# Fitting a helical minibinder to a viral capsid protein

The site on this capsid protein from Riboviria poses a mixed chemical problem. Its strands and loops place valines beside threonines, exposed backbone and charged arginines. A binder must cover the greasy patches while giving nearby polar groups partners to replace the water it displaces.

Target sequence: MTTSITIKDSAGTDTVFTVVRQPSGNQSAILHAVNVTAGMNRTGYAKVELSTRIVNGKTTPVASVTVPFGAVVNGNFVKSGQVSDTRQATQPADAPEKARLDAAAFAKNLAANAQVAALFETGLI

The starting minibinder, which meets the site with helices 1 and 3: SSPEEEEEKMLDMQDSLMNYVVLVKEGKPGEFDPKEMERLKEMAKESPYPRTFFDTYMEIAAKA

Backbone model:
Amino acid sequence: MTTSITIKDSAGTDTVFTVVRQPSGNQSAILHAVNVTAGMNRTGYAKVELSTRIVNGKTTPVASVTVPFGAVVNGNFVKSGQVSDTRQATQPADAPEKARLDAAAFAKNLAANAQVAALFETGLI
Amino acid sequence: SSPEEEEEKMLDMQDSLMNYVVLVKEGKPGEFDPKEMERLKEMAKESPYPRTFFDTYMEIAAKA
């Protein structure tokens, strides 16, 4: 597994996410944003989780992002909540390669589509 | 060691590295415990995962 991934935040700034837990059995891989903020602690790192489940050749890959929010109180981050977003696919054992690849490409390009991006940014259609 | 122990080690490493970079940005790198820096360097030799944390945070510190 790669040791890190780099993705852009909402300002277009590169954010490096680095592996803190490798996948093991049914356990997901966990990656944490490399964060440099005075008073930050482990409850405030943005994270990416990657997992897959394989049962009788059916695969269910999942990628999720979690962004905690809160405030610095007396020099220490206090988490009050989080925002998360999850992508999941279902890939039957007998799925033709083209169908599996088209579904992945459509999902990627759908997320990048301006109307769909606006839906997820605002919560409004 | 168990997956939970390895995860805890990586979380401790990240917390320490973040604290080091904060001290560098404050102009106080000498306040960071030299024994802790030695421990972080030894962890970075163990595998690519702690090495990536170490290298990434050190790069940020160098640009501070």
């Amino acid at each position: 597994m790669t040791t890190s991934i780099t993705i852009k935040d909402s300002a277009g700034t590169d954010t490096v996410f680095t592996v803190v837990r490798q996948p093991s059995g049914n356990q997901s891989a966990i990656l944490h944003a490399v964060n440099v903020t005075a008073g930050m602690n482990r409850t405030g790192y943005a994270k990416v989780e990657l997992s897959t489940r394989i049962v009788n050749g059916k695969t269910t890959p999942v990628a999720s992002v979690t962004v905690p929010f809160g405030a610095v109180v007396n020099g220490n981050f206090v988490k009050s909540g989080q925002v998360s977003d999850t992508r999941q696919a279902t890939q039957p054992a007998d799925a033709p390669e083209k169908a599996r690849l088209d579904a992945a490409a459509f999902a990627k390009n759908l997320a990048a589509n301006a109307q769909v991006a606006a839906l997820f940014e605002t919560g409004l259609i | 060691s168990s997956p939970e122990e390895e995860e805890e080690k990586m979380l401790d490493m990240q917390d320490s590295l973040m604290n080091y970079v904060v001290l560098v940005k404050e102009g106080k790198p000498g306040e960071f415990d030299p024994k802790e820096m030695e421990r972080l360097k030894e962890m970075a030799k163990e595998s690519p995962y702690p090495r990536t944390f170490f290298d990434t945070y050190m790069e940020i510190a160098a640009k501070a």

All structures and binding effects here are model predictions, and experiments might show otherwise. Each variant is built on, and compared with, the working design, meaning the best one so far. Edited positions always belong to the binder.

## 1. Positions 4 and 49

The edits are E to K at position 4 and Y to F at position 49. E4 grazes target Q27, while Y49 rests on target T3, V19 and Q22 and hydrogen-bonds to Q22 and the M1 backbone. Predicted binding is reduced. K4 finds no lasting partner, and F49 keeps the packing without the hydrogen bonds. Either edit could be responsible.

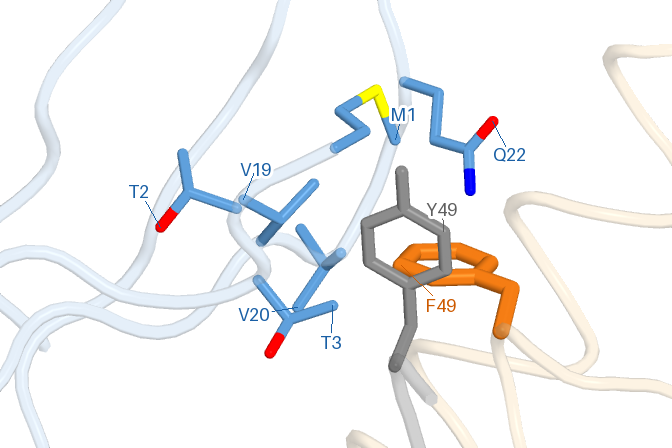
Y to F at position 49 near target M1, T3, V19 and Q22, with the old side chain gray, the new one orange and target residues blue. Only one of the repeated predictions is pictured each time, with dashes for its possible hydrogen bonds; a bond that most other predictions lack is treated as absent in the text.

## 2. Positions 53 and 59

Here the edits are F to H at position 53, which lies against target T18, V19 and V20, and E to K at position 59, which has no regular target contact. The pair is expected to enhance affinity, and both enter the working design. H53 packs on and hydrogen-bonds to target T18, while K59 stays free. The new bond may help, but other contacts disappear, including binder Q14's bond to target H32, and neither edit is isolated.

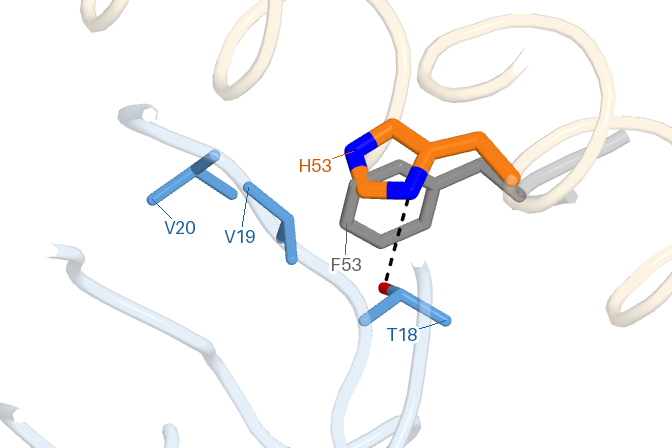
F to H at position 53, beside target T18, V19 and V20.

## 3. Position 15

Next comes D to I at position 15, whose carboxylate forms a salt bridge with target R42 and a hydrogen bond with target Y45. Predicted binding is greatly reduced, and the model cannot place the binder reliably. Isoleucine can make neither interaction, so this spot probably needs a polar partner for the arginine.

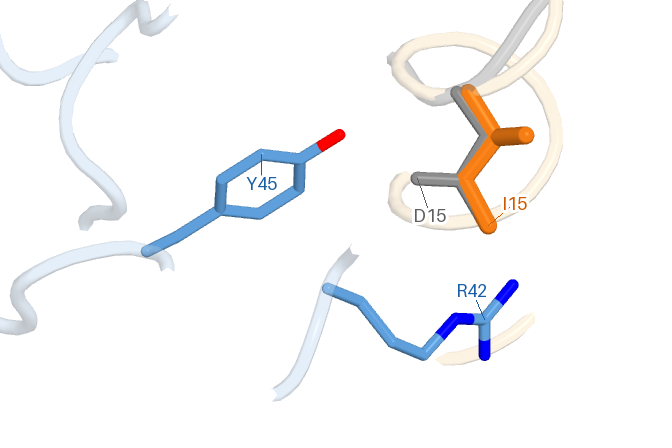
D to I at position 15, overlaid on the working design's pose near target R42 and Y45.

## 4. Positions 12 and 49

This variant combines D to F at position 12, salt-bridged to target R42, with Y to L at position 49, which contacts target M1, T3, V19 and Q22. It is expected to reduce affinity. F12 only brushes R42, and L49 retains just T3 and V19. Either the lost charge pair or the thinner coverage could explain this.

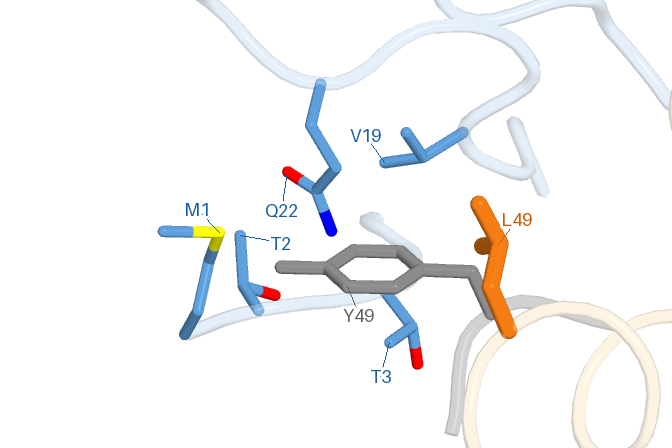
Y to L at position 49, among target M1, T3, V19 and Q22.

## 5. Position 49

The sole edit is Y to M at position 49, replacing the ring that packs on target T3, V19 and Q22 and bonds to the M1 backbone. Predicted binding is reduced. M49 reaches V19 and Q22 but loses T3 and the bond, suggesting that a broad ring covers this patch better than a slender chain.

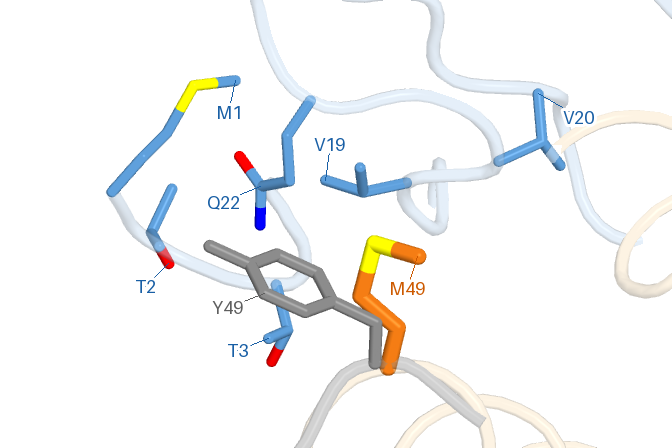
Y to M at position 49, with target M1, T3, V19 and Q22.

## 6. Positions 22 and 49

V to M at position 22, which touches target A38, accompanies Y to H at position 49, on the target patch around T3 and V19. A large reduction in affinity is expected. No dependable binding arrangement emerges, so contacts cannot tell us whether the longer methionine or the smaller, more polar ring is at fault.

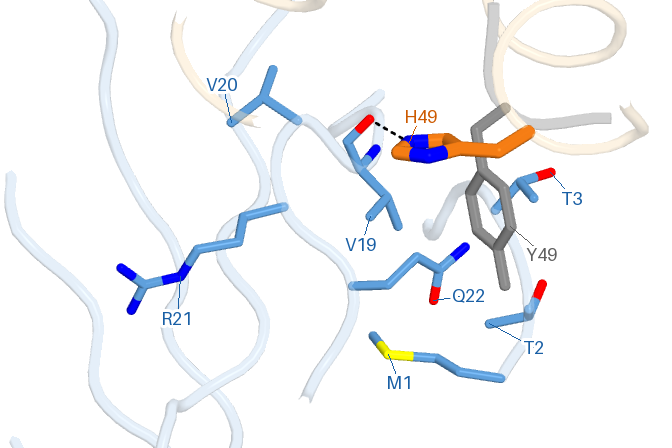
Y to H at position 49, near target M1, T3, V19 and Q22.

## 7. Positions 12 and 53

The edits are D to E at position 12, a partner of target R42, and H to W at position 53, which packs on and bonds to target T18. Predicted binding is sharply reduced. W53 spreads over target T18, V20 and H32 and bonds to the V19 backbone, while E12 keeps its charge but loses the salt bridge. Misplaced charge or excess bulk may outweigh the added contacts.

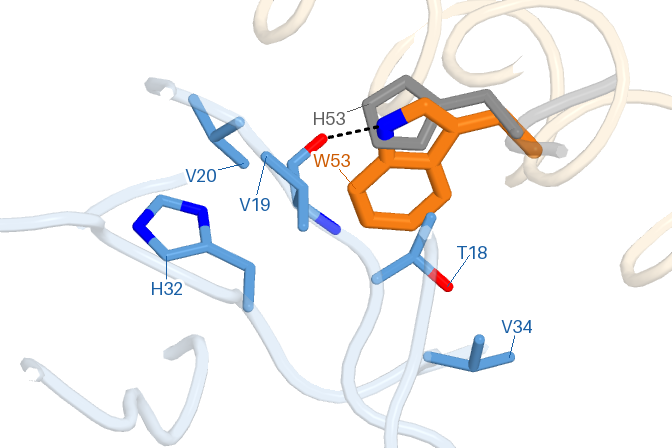
H to W at position 53, beside target T18, V19, V20 and H32.

## 8. Position 57

Consider H in place of the ring covering target V34 and V36: Y to H at position 57. This is expected to reduce affinity. H57 touches V34 but no longer V36, so the smaller, more polar ring probably suits this hydrophobic loop less well.

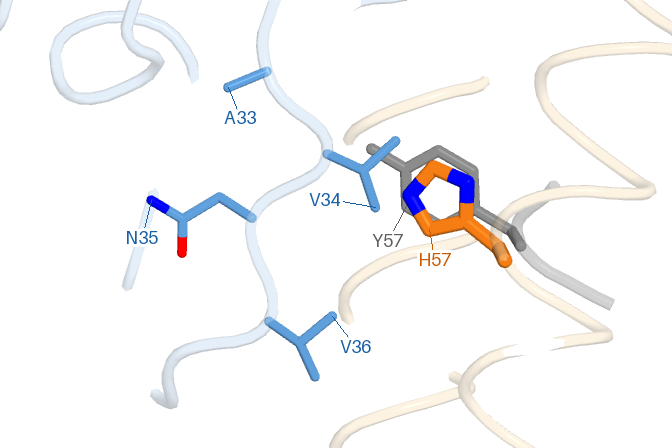
Y to H at position 57, next to target V34 and V36.

## 9. Positions 18 and 49

M to N at position 18, currently resting on target V36, joins Y to F at position 49, which contacts target M1, T3, V19 and Q22. Predicted binding is improved, and both edits are carried forward. N18 hydrogen-bonds to the target T37 backbone, and F49 keeps the ring packing. Binder Q14 regains its bond to target H32, although D15 loses its bond to target Y45. Satisfying exposed backbone plausibly helps, but F49 has a different companion edit than in variant 1, so credit cannot be divided.

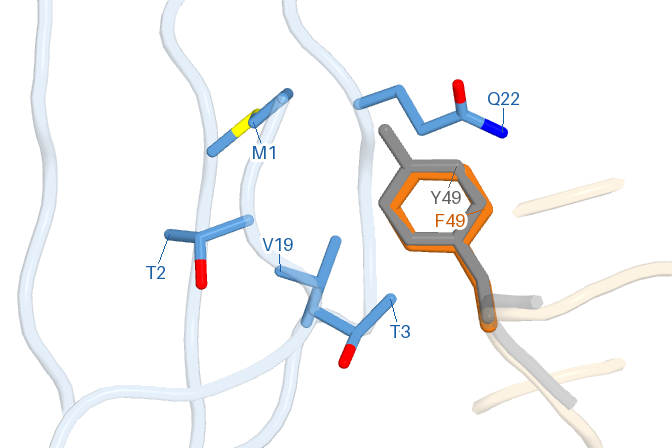
Y to F at position 49, against target M1, T3, V19 and Q22.

## 10. Positions 15 and 57

This variant has D to E at position 15, which engages the side chain and backbone of target R42, and Y to F at position 57, over target V34 and V36. Predicted binding is reduced. Both replacements keep these contacts, and E15 adds packing on target N41, R42 and Y45. Binder L11 leaves target V20, but otherwise the contacts offer no explanation.

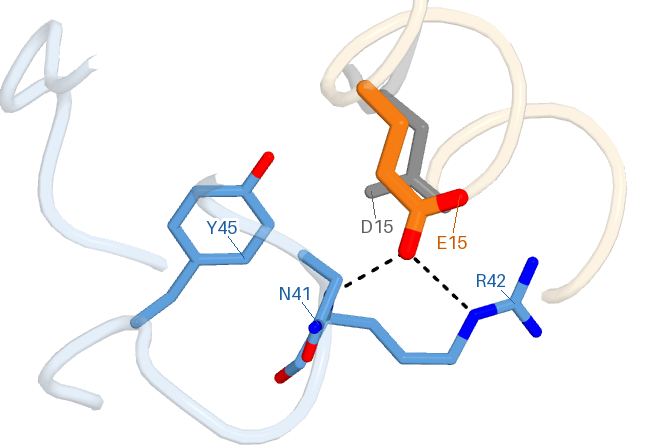
D to E at position 15, with target N41, R42 and Y45.

## 11. Position 57

Now Y to F at position 57, the residue covering target V34 and V36, is tried alone. It is expected to reduce affinity. F57 still covers both valines, while binder L11 again leaves target V20. The hydroxyl seems to matter despite having no evident target partner, and its removal could account for variant 10.

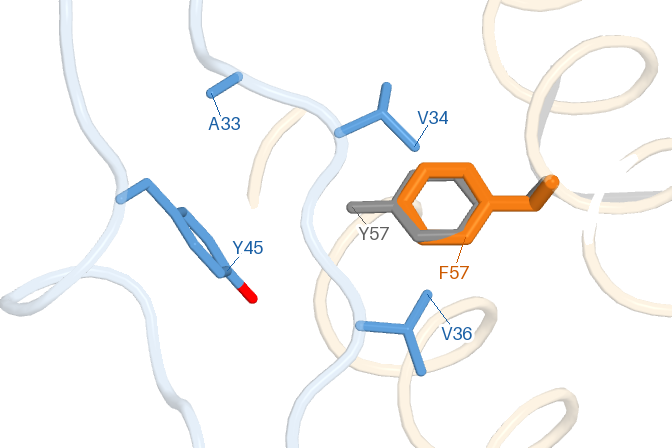
Y to F at position 57, near target V34, V36 and Y45.

## 12. Positions 11 and 57

L to V at position 11, which packs on target V20 and R42, is added to Y to F at position 57, on target V34 and V36. Predicted binding is greatly reduced, although both residues keep their partners. The drop exceeds that for F57 alone, implicating V11. Valine is shorter and less comfortable in a helix, and either property might matter.

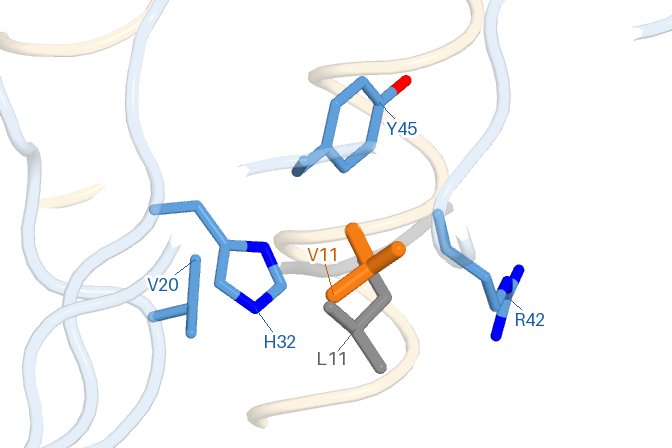
L to V at position 11, between target V20 and R42.

## 13. Positions 10 and 18

The edits are M to Y at position 10, against target V20, and N to S at position 18, bonded to the target T37 backbone. Together they are expected to reduce affinity considerably. Y10 stays on V20, while S18 bonds to the target N35 backbone instead. Serine's shorter reach or tyrosine's bulk may be the cause.

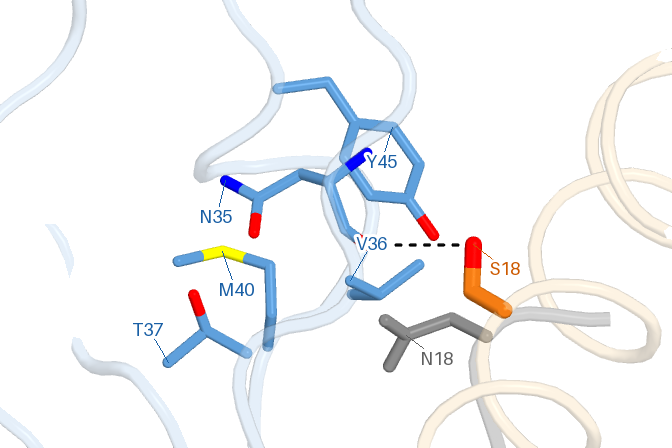
N to S at position 18, beside target N35, V36 and T37.

## 14. Positions 12 and 21

D to Y at position 12, salt-bridged to target R42, comes with V to I at position 21, on target V36. Predicted binding is strongly reduced. I21 remains on V36, but Y12 hardly meets R42. Binder E7 also loses its salt bridge to target R21, and N18 its bond to target T37. The eroded polar network is a plausible cause, though neither edit is isolated.

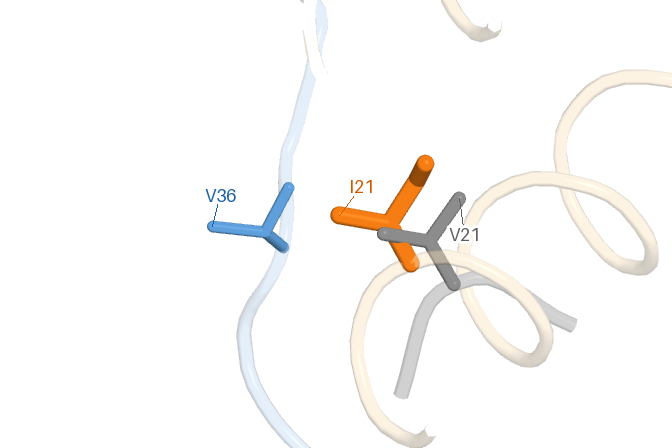
V to I at position 21, next to target V36.

## 15. Position 53

The single edit is H to M at position 53, where histidine packs on and bonds to target T18. It is expected to enhance affinity, and M53 joins the working design. Methionine only skims target T18, V19 and V20, so contacts do not explain the gain. Perhaps a flexible, unbranched chain fits more easily against this strand than a ring does.

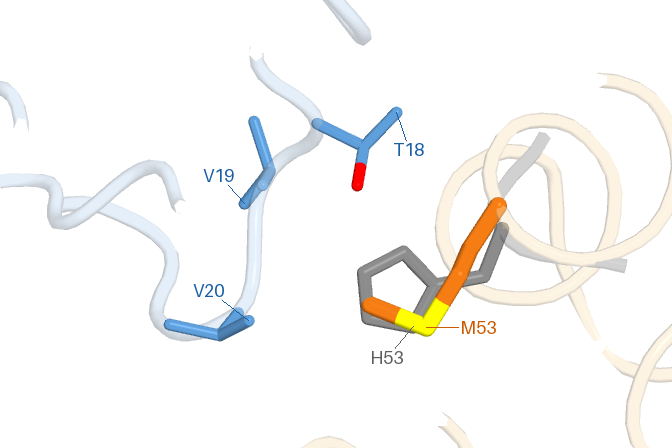
H to M at position 53, along target T18, V19 and V20.

## 16. Positions 7 and 49

E to F at position 7, salt-bridged to target R21, is paired with F to M at position 49, which covers target M1, T3, V19 and Q22. Predicted binding is essentially unchanged, and neither edit is kept. F7 packs on target V20, R21 and I30, while M49 leaves M1 and T3 and lies along target V19 through Q22. New packing may offset the lost interactions.

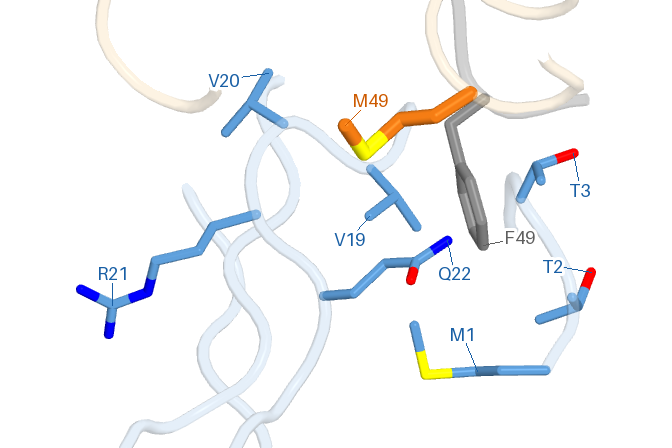
F to M at position 49, near target M1, T3 and V19 through Q22.

## 17. Positions 10 and 14

The edits are M to V at position 10, on target V20, and Q to K at position 14. Q14 packs on target H32 and Y45 and bonds to H32 and the A33 backbone. A large reduction in affinity is expected. V10 still touches V20, and K14 keeps everything except the H32 bond. Partly burying a charge in place of an amide could be costly, as could shortening position 10.

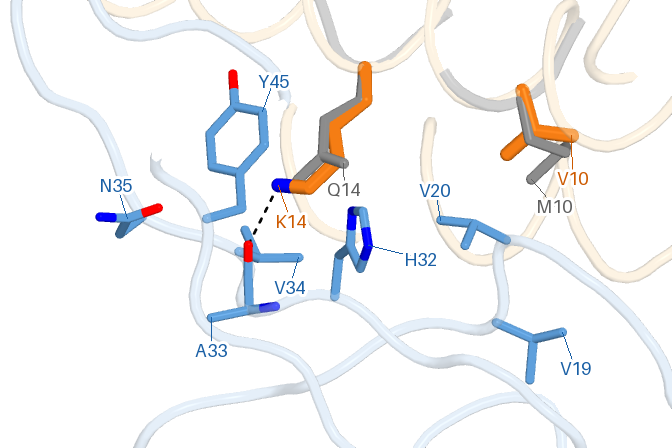
Q to K at position 14 and M to V at position 10, with target V20, H32, A33 and Y45.

## 18. Positions 22 and 53

V to A at position 22, against target A38, is combined with M to L at position 53, which skims target T18, V19 and V20. Predicted binding is reduced. A22 still meets A38, and L53 lightly touches target T18 and V34. Alanine may cover too little, or branched leucine may fit less easily than methionine.

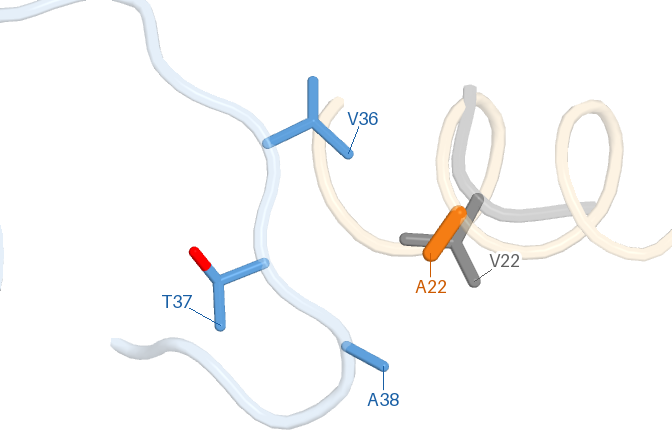
V to A at position 22, beside target V36, T37 and A38.

## What this target wants from a binder

The best design overall is variant 15, which differs from the start at N18, F49, M53 and K59. Its predicted binding is greatly improved over the start, and its interface is modelled with confidence.

Final sequence: SSPEEEEEKMLDMQDSLNNYVVLVKEGKPGEFDPKEMERLKEMAKESPFPRTMFDTYMKIAAKA

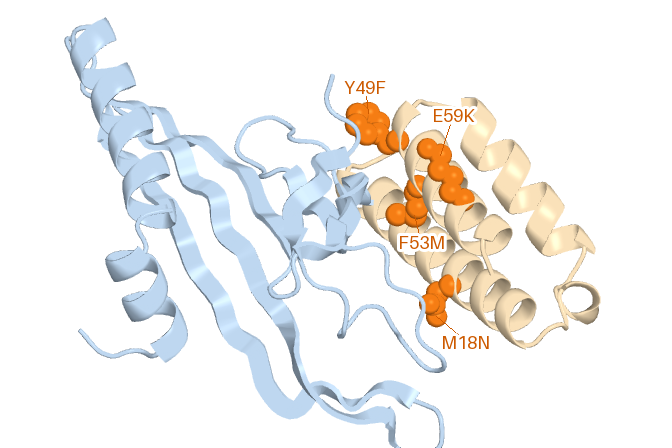
The final complex, with the target pale blue, the binder pale orange and side chains that differ from the start as orange spheres.

On helix 1, the predictions favor acids around target R42: binder E8, D12 and D15. Position 15 gives the clearest warning against a hydrophobic replacement, and every variant altering D12 also fares worse, though always with a second edit. Neutral amides appear to suit positions 14 and 18, where they bond to target H32 and to loop backbone. M10 and L11 supply long nonpolar chains for target V20, while V21 and V22 cover target V36 and A38.

On helix 3, the predictions favor a six-membered aromatic ring at position 49 over target T3, V19 and Q22, methionine at 53, and tyrosine at 57 over target V34 and V36. They argue against histidine or phenylalanine at 57, valine at 11 and, less certainly, lysine at 14 or tryptophan at 53. Extra contacts alone are a poor guide to predicted affinity at this site.